Client: The site on my target, a DUF1801 domain-containing protein from Flavobacteriaceae, mixes aromatic and greasy side chains with acids and bases, mostly on strands and loops. How does an antibody Fv cover the nonpolar parts while accommodating the charges beside them?

The target sequence is: MNKIKEVDEYIKKAPTQQSETLEKLRNLILETVPKSEELFKWGQPVYATEKNYVYLKSTKNHVNLGFFNFDKITDTNNLLEGTGKSMRHIKISNIDNFDINTLKEMIKQSSKF

The starting Fv is: VH: QVQLVQSGSELKKPGASVKVSCKASGYTFTDYFINWVRQAPGQGLEWMGWINTDTGEPTYAQGFTGRFVFSLDTSVSTAYLQISSLKAEDTAVYYCARSPLMTEDRDKYYYKMDVWGQGTTVTVSS VL: DIQMTQSPSTLSASVGDRVTITCRASQSILDDLAWYQQKPGKAPKLLIYKASNLESGVPSRFSGSGSGTEFTLTISSLQPDDFATYYCQQDHNYPITFGQGTKLEIK

A model of the two together, with the target as the first chain:
């Protein structure tokens, strides 16, 4: 219901390691914010409630968990990277290197605004 | 001046191929998707898909996943639409239009097709 | 796919009239809607993006409103130059889809 085929195909086309990370992050997002709408926008997965709040982007060597507005996020572990006015991301090469509860909290904070 | 200039109109027979070009000028080509939009005679606008000019990755709408191919030559800031095995129902005006790629250093990710090519009429008749 | 339905299909009005064209989405698209004007033999021209933002260079007599499933394009005082077909378009989700168009005829 929340999962769409365009995101399935995006994940399938990614290199194997990024594909696994994408699927884990996808599931984490939908578990953390069950009312999320999963969208395919600007050529990538985007998650929205009353507005877009996170996106996923596969790169050659990692996956970015992107946030549309970082000023709502408490980032005590300094995970956020980027120089945008409001957008930031976390570079994830191996999701097992991250505290999942930290990622969940950041996703939840992003979704409320 | 930001503009998209398309190649001239084409008259083709069924079974032939056509390649429509869309040359961009006045802006950074790789900052924008190129969308392709079809308009059959007397009909509305139909989105065919787009190509990511940064990665070269095309996305096709349903119904355009077969005989239609999007491609790029970034060295000349040009996008192409190739249609193979032409059918009479391919008779239409084909537009290219840019829309912004999402970037983190912009607070903007609004989709808008703000600049359009003039259109290329492809006529397929026996 | 998200279906966009415009009404009316054809509208006749006089110079100076206030004109409203509506667009309905088959599901909520938040405010992810644009309006385009197309004159015969010409490419579409962007008027409104994100439901209510007026594109640069577009006359202020054009305005857009709405969110969710119901959207309107309003021309506050119709001018002869406004004879055209108008399309709404959603970019909420793949695939991008247009309404079927509203032809505005000037009496």
């Amino acid at each position: 219901m929340n999962k769409i085929k365009e995101v399935d195909e995006y994940i399938k086309k990614a290199p194997t390691q990024q594909s696994e990370t994408l699927e884990k992050l996808r599931n984490l997002i939908l578990e953390t914010v069950p009312k999320s709408e999963e969208l395919f926008k600007w050529g990538q997965p985007v998650y929205a409630t009353e507005k877009n709040y996170v996106y996923l982007k596969s790169t050659k060597n990692h996956v970015n968990l992107g946030f549309f507005n970082f000023d709502k996020i408490t980032d005590t572990n300094n995970l956020l990277e980027g120089t945008g006015k409001s957008m930031r991301h976390i570079k994830i090469s191996n999701i097992d290197n991250f505290d999942i509860n930290t990622l969940k909290e950041m996703i939840k904070q992003s979704s409320k605004f | 001046q930001v503009q998209l200039v398309q190649s001239g109109s084409e008259l083709k027979k069924p079974g032939a191929s056509v390649k429509v070009s869309c040359k961009a000028s006045g802006y950074t080509f790789t900052d924008y998707f190129i969308n392709w939009v079809r308009q059959a005679p007397g009909q509305g606008l139909e989105w065919m898909g787009w190509i990511n000019t940064d990665t070269g990755e095309p996305t096709y709408a349903q119904g355009f996943t077969g005989r239609f191919v999007f491609s790029l030559d970034t060295s000349v800031s040009t996008a192409y639409l190739q249609i193979s095995s032409l059918k009479a129902e391919d008779t239409a005006v084909y537009y290219c239009a840019r829309s912004p790629l999402m970037t983190e250093d912009r607070d903007k990710y609004y989709y808008k097709m703000d600049v359009w090519g003039q259109g290329t009429t492809v006529t397929v008749s026996s | 796919d998200i279906q966009m339905t415009q009404s009316p299909s054809t509208l006749s009005a006089s110079v100076g009239d206030r004109v409203t064209i509506t667009c309905r989405a088959s599901q909520s698209i938040l405010d992810d809607l644009a309006w385009y004007q197309q004159k015969p033999g010409k490419a579409p021209k962007l008027l409104i993006y994100k439901a209510s933002n007026l594109e640069s260079g577009v006359p202020s007599r054009f305005s857009g409103s709405g969110s969710g499933t119901e959207f309107t394009l309003t021309i506050s005082s119709l001018q002869p130059d406004d004879f055209a077909t108008y399309y709404c378009q959603q970019d909420h989700n793949y695939p991008i889809t247009f309404g079927q168009g509203t032809k505005l005829e000037i009496k």

Consultant: That depends on the neighbors of each position. Every effect I describe rests on how a structure prediction model rates the interface, so structures and outcomes alike are computed, not measured. Numbering is sequential along each chain, with no antibody scheme. Binder residues are marked heavy or light, and unmarked residues are the target's. Each design is compared with the best so far, which we call the reference.

Client: Light H92, in CDR-L3, hydrogen-bonds to E37 and lies against both E37 and L39. What does light H92Y do?

Consultant: The design ranks lower than the starting reference. Tyrosine keeps the same partners and the hydrogen bond, while heavy D107 gains contact with G84 and M87. The contacts do not explain the drop, though the larger ring may fit less comfortably.

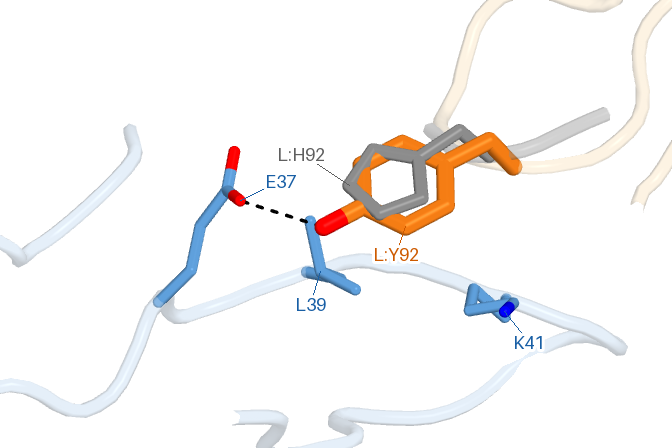
Light H92Y, with the old side chain in gray, the new one in orange, and target E37, L39 and K41 in blue. Dashes in these pictures mark polar contacts in a single prediction; the description keeps to bonds found in a majority of the models.

Client: What about light H92D, replacing that ring beside E37 and L39 with an acid?

Consultant: It is predicted to weaken binding greatly. The aspartate cannot be placed reliably, so any explanation is tentative. A carboxylate would plausibly repel E37 and offer L39 little surface.

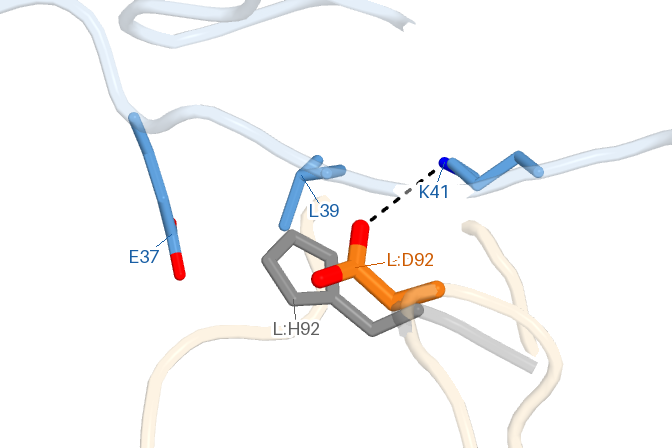
Light H92D near target E37, L39 and K41.

Client: In CDR-L1, light L30 rests against E50. How does light L30V fare?

Consultant: It ranks higher and becomes the reference, so the valine is carried forward. It only grazes E50, and the salt bridge from heavy E57 to K13 disappears. Lost contacts do not readily explain a gain, but a shorter nonpolar group may leave the charge of E50 better exposed to water.

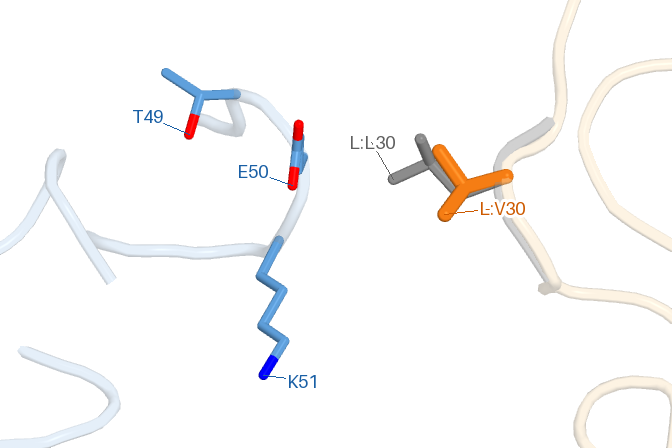
Light L30V beside target T49, E50 and K51.

Client: In this reference, heavy E104 of CDR-H3 contacts M87, R88 and H89, with a hydrogen bond to H89. What happens with heavy E104Y?

Consultant: That design ranks lower. Tyrosine settles against Y55 and gives up the glutamate's partners. The aromatic contact seems a poor exchange for a hydrogen bond and an acid near the positive R88.

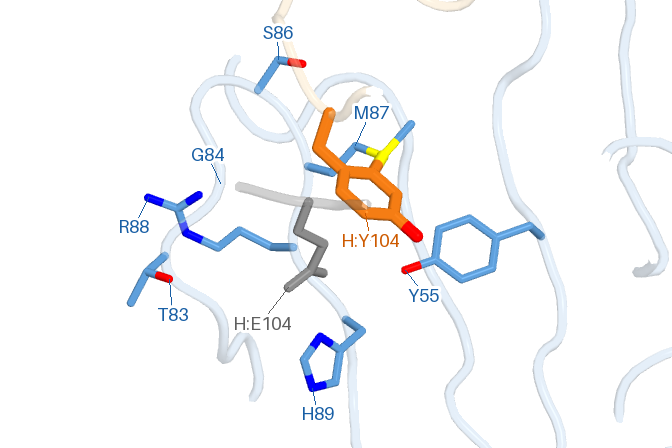
Heavy E104Y with target residues including Y55, M87, R88 and H89.

Client: Heavy Y109, also in CDR-H3, leans on W42, F68 and M87. What if heavy Y109G removes its side chain?

Consultant: The ranking is about unchanged, and the reference stays. Glycine hardly reaches W42, and packing is lost between heavy E104 and H89, heavy D107 and K85, and light H92 and E37. The ring apparently adds less than its contacts suggest.

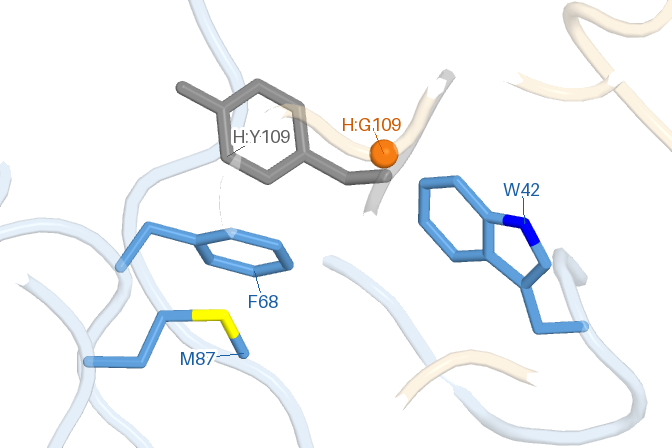
Heavy Y109G facing target W42, F68 and M87.

Client: Heavy M102, in the same loop, sits among W42, Q44, Y55, F68 and M87. Where does heavy M102L land?

Consultant: It is predicted to strengthen binding, and joins light L30V in the new reference. Leucine drops the contact with the polar Q44 and keeps the aromatic residues and M87. Being branched and less flexible than methionine, it probably fills this hydrophobic pocket while giving up less freedom of motion.

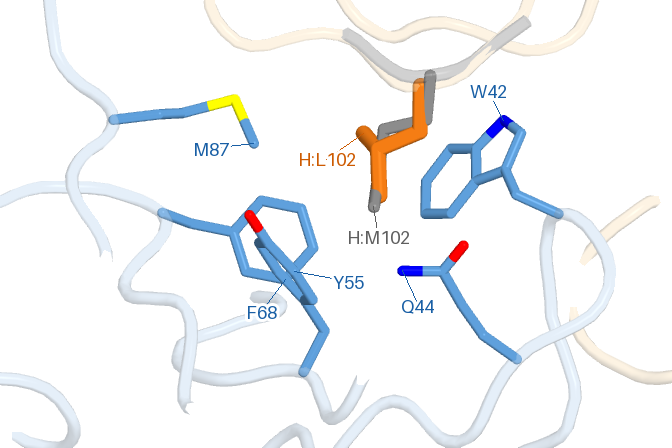
Heavy M102L among target W42, Q44, Y55, F68 and M87.

Client: Light Y94, in CDR-L3, contacts E6 and F40, and its backbone hydrogen-bonds to that of F40. What comes of light Y94R?

Consultant: It ranks far lower. Arginine still touches both residues and forms a salt bridge with E6, but the backbone bond is gone. Heavy W50 also leaves W42, and heavy E104 leaves M87 and R88. New contacts appear, including a backbone bond from heavy L102 to W42, so I infer a shifted fit that the charge pair cannot pay for.

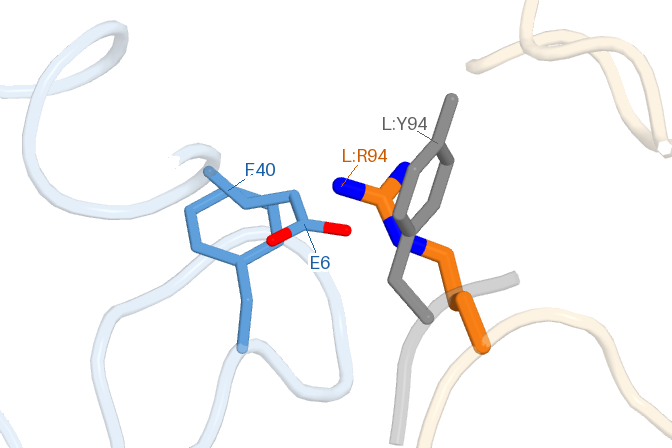
Light Y94R next to target E6 and F40.

Client: Heavy L102 now touches W42, Y55, F68 and M87. How does an amide do there, in heavy L102Q?

Consultant: This is predicted to weaken binding sharply. Glutamine makes no lasting contact with the target, and heavy E104 moves from M87, R88 and H89 toward G84, K85 and S86. Burying an amide among nonpolar groups likely costs too much hydration, and the loop appears to rearrange.

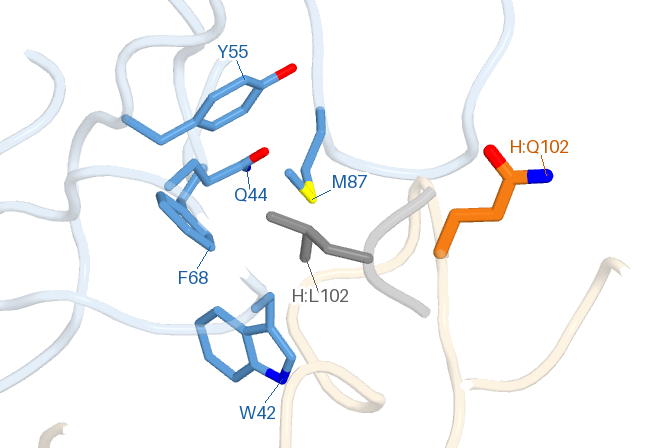
Heavy L102Q with target W42, Q44, Y55, F68 and M87.

Client: Heavy P100, in CDR-H3, only brushes W42. What is the effect of heavy P100S?

Consultant: The design ranks much lower. Serine is just as marginal against W42, but heavy D107 trades its salt bridge with K85 for hydrogen bonds to S86 and the K85 backbone. Direct contact does not explain the result. Proline restricts the backbone, so it may hold the loop in a shape that serves other residues.

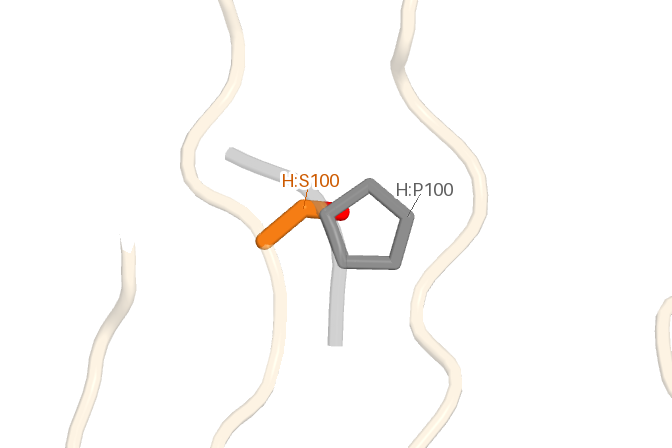
Heavy P100S, with no target residue near enough to be drawn.

Client: Suppose heavy L102W puts a large ring where leucine meets W42, Y55, F68 and M87?

Consultant: It ranks far below the reference. Tryptophan reaches W42, Q44, Y55 and M87 but misses F68. Heavy F33 loses W42, and heavy E104 exchanges M87 and R88 for Y55, K57 and N64. The indole is probably too bulky to fit without displacing its neighbors.

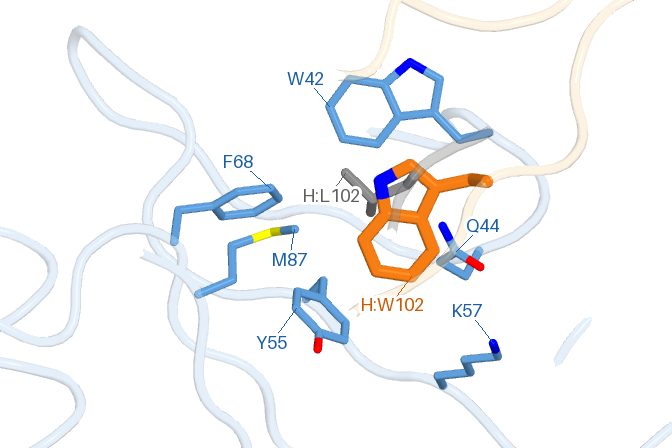
Heavy L102W amid target W42, Q44, Y55, K57, F68 and M87.

Client: And heavy L102T, with a smaller side chain in place of that pocket leucine?

Consultant: Binding is predicted to weaken greatly here too. Threonine retains only W42, while heavy E104 loses M87 and heavy D107 loses its salt bridge. It seems too short and polar to span the pocket. Taken together, the mutations here suggest that size and hydrophobicity both matter.

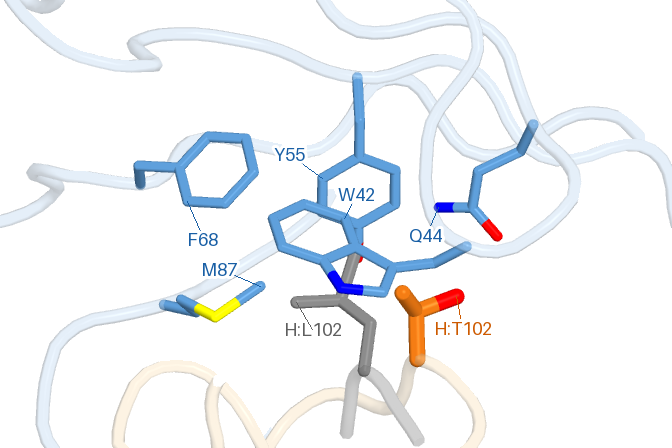
Heavy L102T alongside target W42, Q44, Y55, F68 and M87.

Client: Back at heavy E104, which lies along M87 and R88 and hydrogen-bonds to H89, what does heavy E104I give?

Consultant: A design that ranks far lower. Isoleucine touches only H89, and its side chain cannot hydrogen-bond. As with tyrosine, the likely cost is losing a flexible acid suited to this partly basic patch.

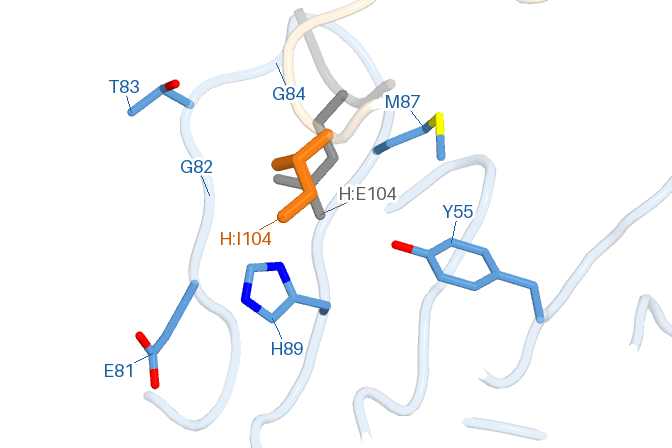
Heavy E104I with target residues including Y55, M87 and H89.

Client: Heavy F33, in CDR-H1, sits against W42. How does adding a hydroxyl through heavy F33Y compare?

Consultant: It ranks lower. Tyrosine keeps the contact and adds a hydrogen bond to the W42 backbone, so the contacts alone do not account for the decline. Perhaps stripping water from the hydroxyl costs more than the bond returns.

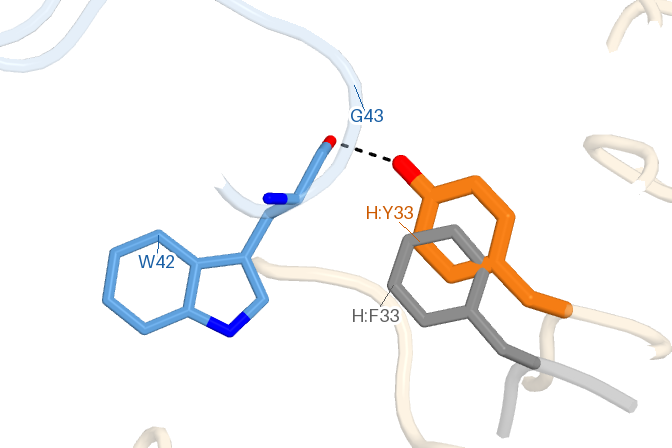
Heavy F33Y beside target W42 and G43.

Client: What if heavy Y109K replaces the ring on W42, F68 and M87 with a charged chain?

Consultant: Predicted binding stays about level, and the reference keeps its tyrosine. Lysine lies along F68 and M87 and hydrogen-bonds to S86, while heavy D107 loses its salt bridge with K85. Since glycine is also tolerated, this position seems undemanding.

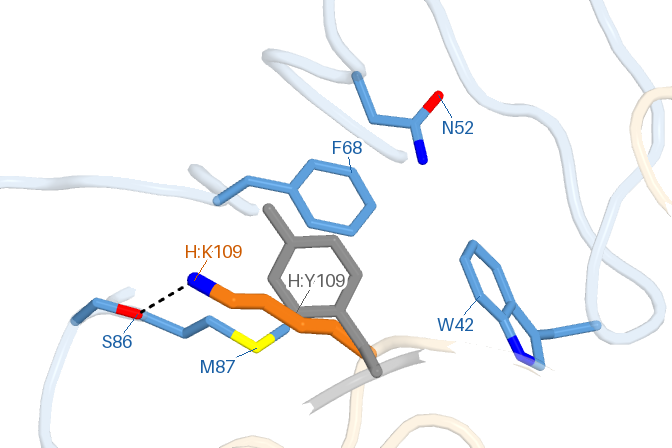
Heavy Y109K near target W42, N52, F68, S86 and M87.

Client: Light N93, in CDR-L3, touches L39 and hydrogen-bonds to the F40 backbone. What follows from light N93K?

Consultant: The mutation is predicted to weaken binding by a wide margin. Lysine keeps L39 and forms a salt bridge with E37, but loses the bond to F40. Among other shifts, heavy W50 comes off W42 and heavy E104 off M87 and R88. This resembles light Y94R, suggesting that bonds to the F40 backbone help position the whole Fv.

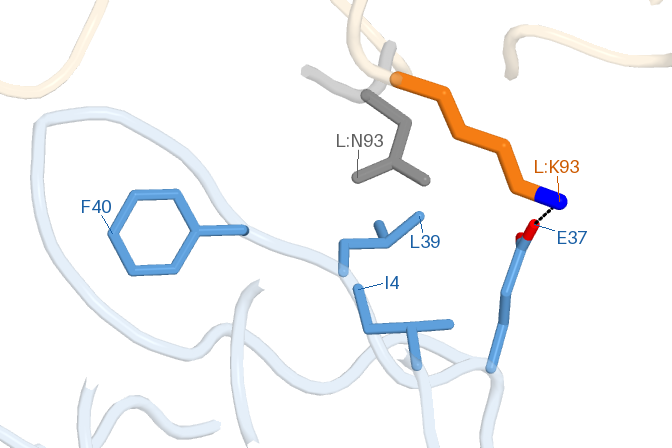
Light N93K with target I4, E37, L39 and F40.

Client: And light H92K, where histidine hydrogen-bonds to E37 and rests on E37 and L39?

Consultant: That ranks much lower. Lysine makes a salt bridge with E37 and still touches L39, but no longer nestles against E37. With tyrosine costing less than either charged replacement, the position seems to prefer a ring, ideally a compact one.

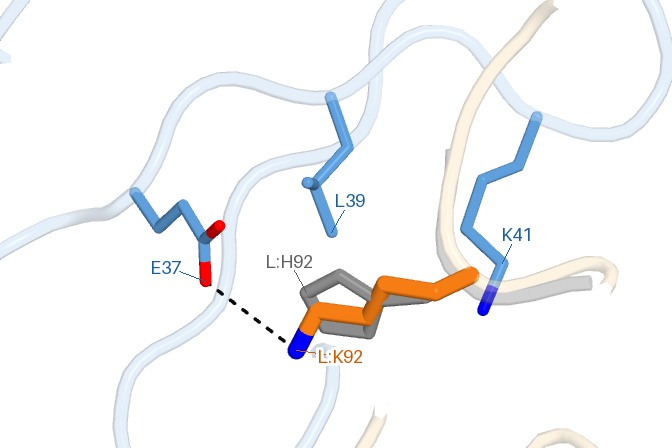
Light H92K beside target E37, L39 and K41.

Client: Which design is best overall?

Consultant: The one carrying light L30V and heavy M102L. It ranks far higher than the start, and its interface is predicted with confidence.

Its sequence is: VH: QVQLVQSGSELKKPGASVKVSCKASGYTFTDYFINWVRQAPGQGLEWMGWINTDTGEPTYAQGFTGRFVFSLDTSVSTAYLQISSLKAEDTAVYYCARSPLLTEDRDKYYYKMDVWGQGTTVTVSS VL: DIQMTQSPSTLSASVGDRVTITCRASQSIVDDLAWYQQKPGKAPKLLIYKASNLESGVPSRFSGSGSGTEFTLTISSLQPDDFATYYCQQDHNYPITFGQGTKLEIK

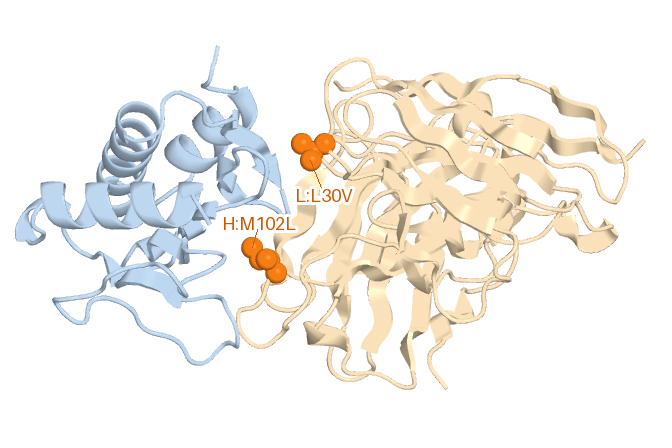
The whole final complex, with the target in pale blue, the binder in pale orange, and light V30 and heavy L102 as orange spheres.

Client: What does this target want from a binder, then?

Consultant: The predictions favor a medium-sized hydrophobic side chain at heavy 102, with leucine the best of those tried against W42, Y55, F68 and M87. Heavy F33 and heavy W50 add aromatic contact with W42. Glutamate is preferred at heavy 104, beside R88 and H89, and proline at heavy 100, probably for loop shape. Heavy 109 accepts very different residues.

On the light chain, they favor light H92 against E37 and L39, light N93 and light Y94 bonded to the F40 backbone, and the smaller valine at light 30. Light D32 and heavy D107 pair with K41 and K85, though no mutation tests them directly.

The predictions argue against polar or oversized residues at heavy 102, a hydroxyl at heavy 33, and charged replacements at light 92 to 94. In these designs, a new salt bridge to E6 or E37 does not make up for the packing or backbone hydrogen bonds that are lost.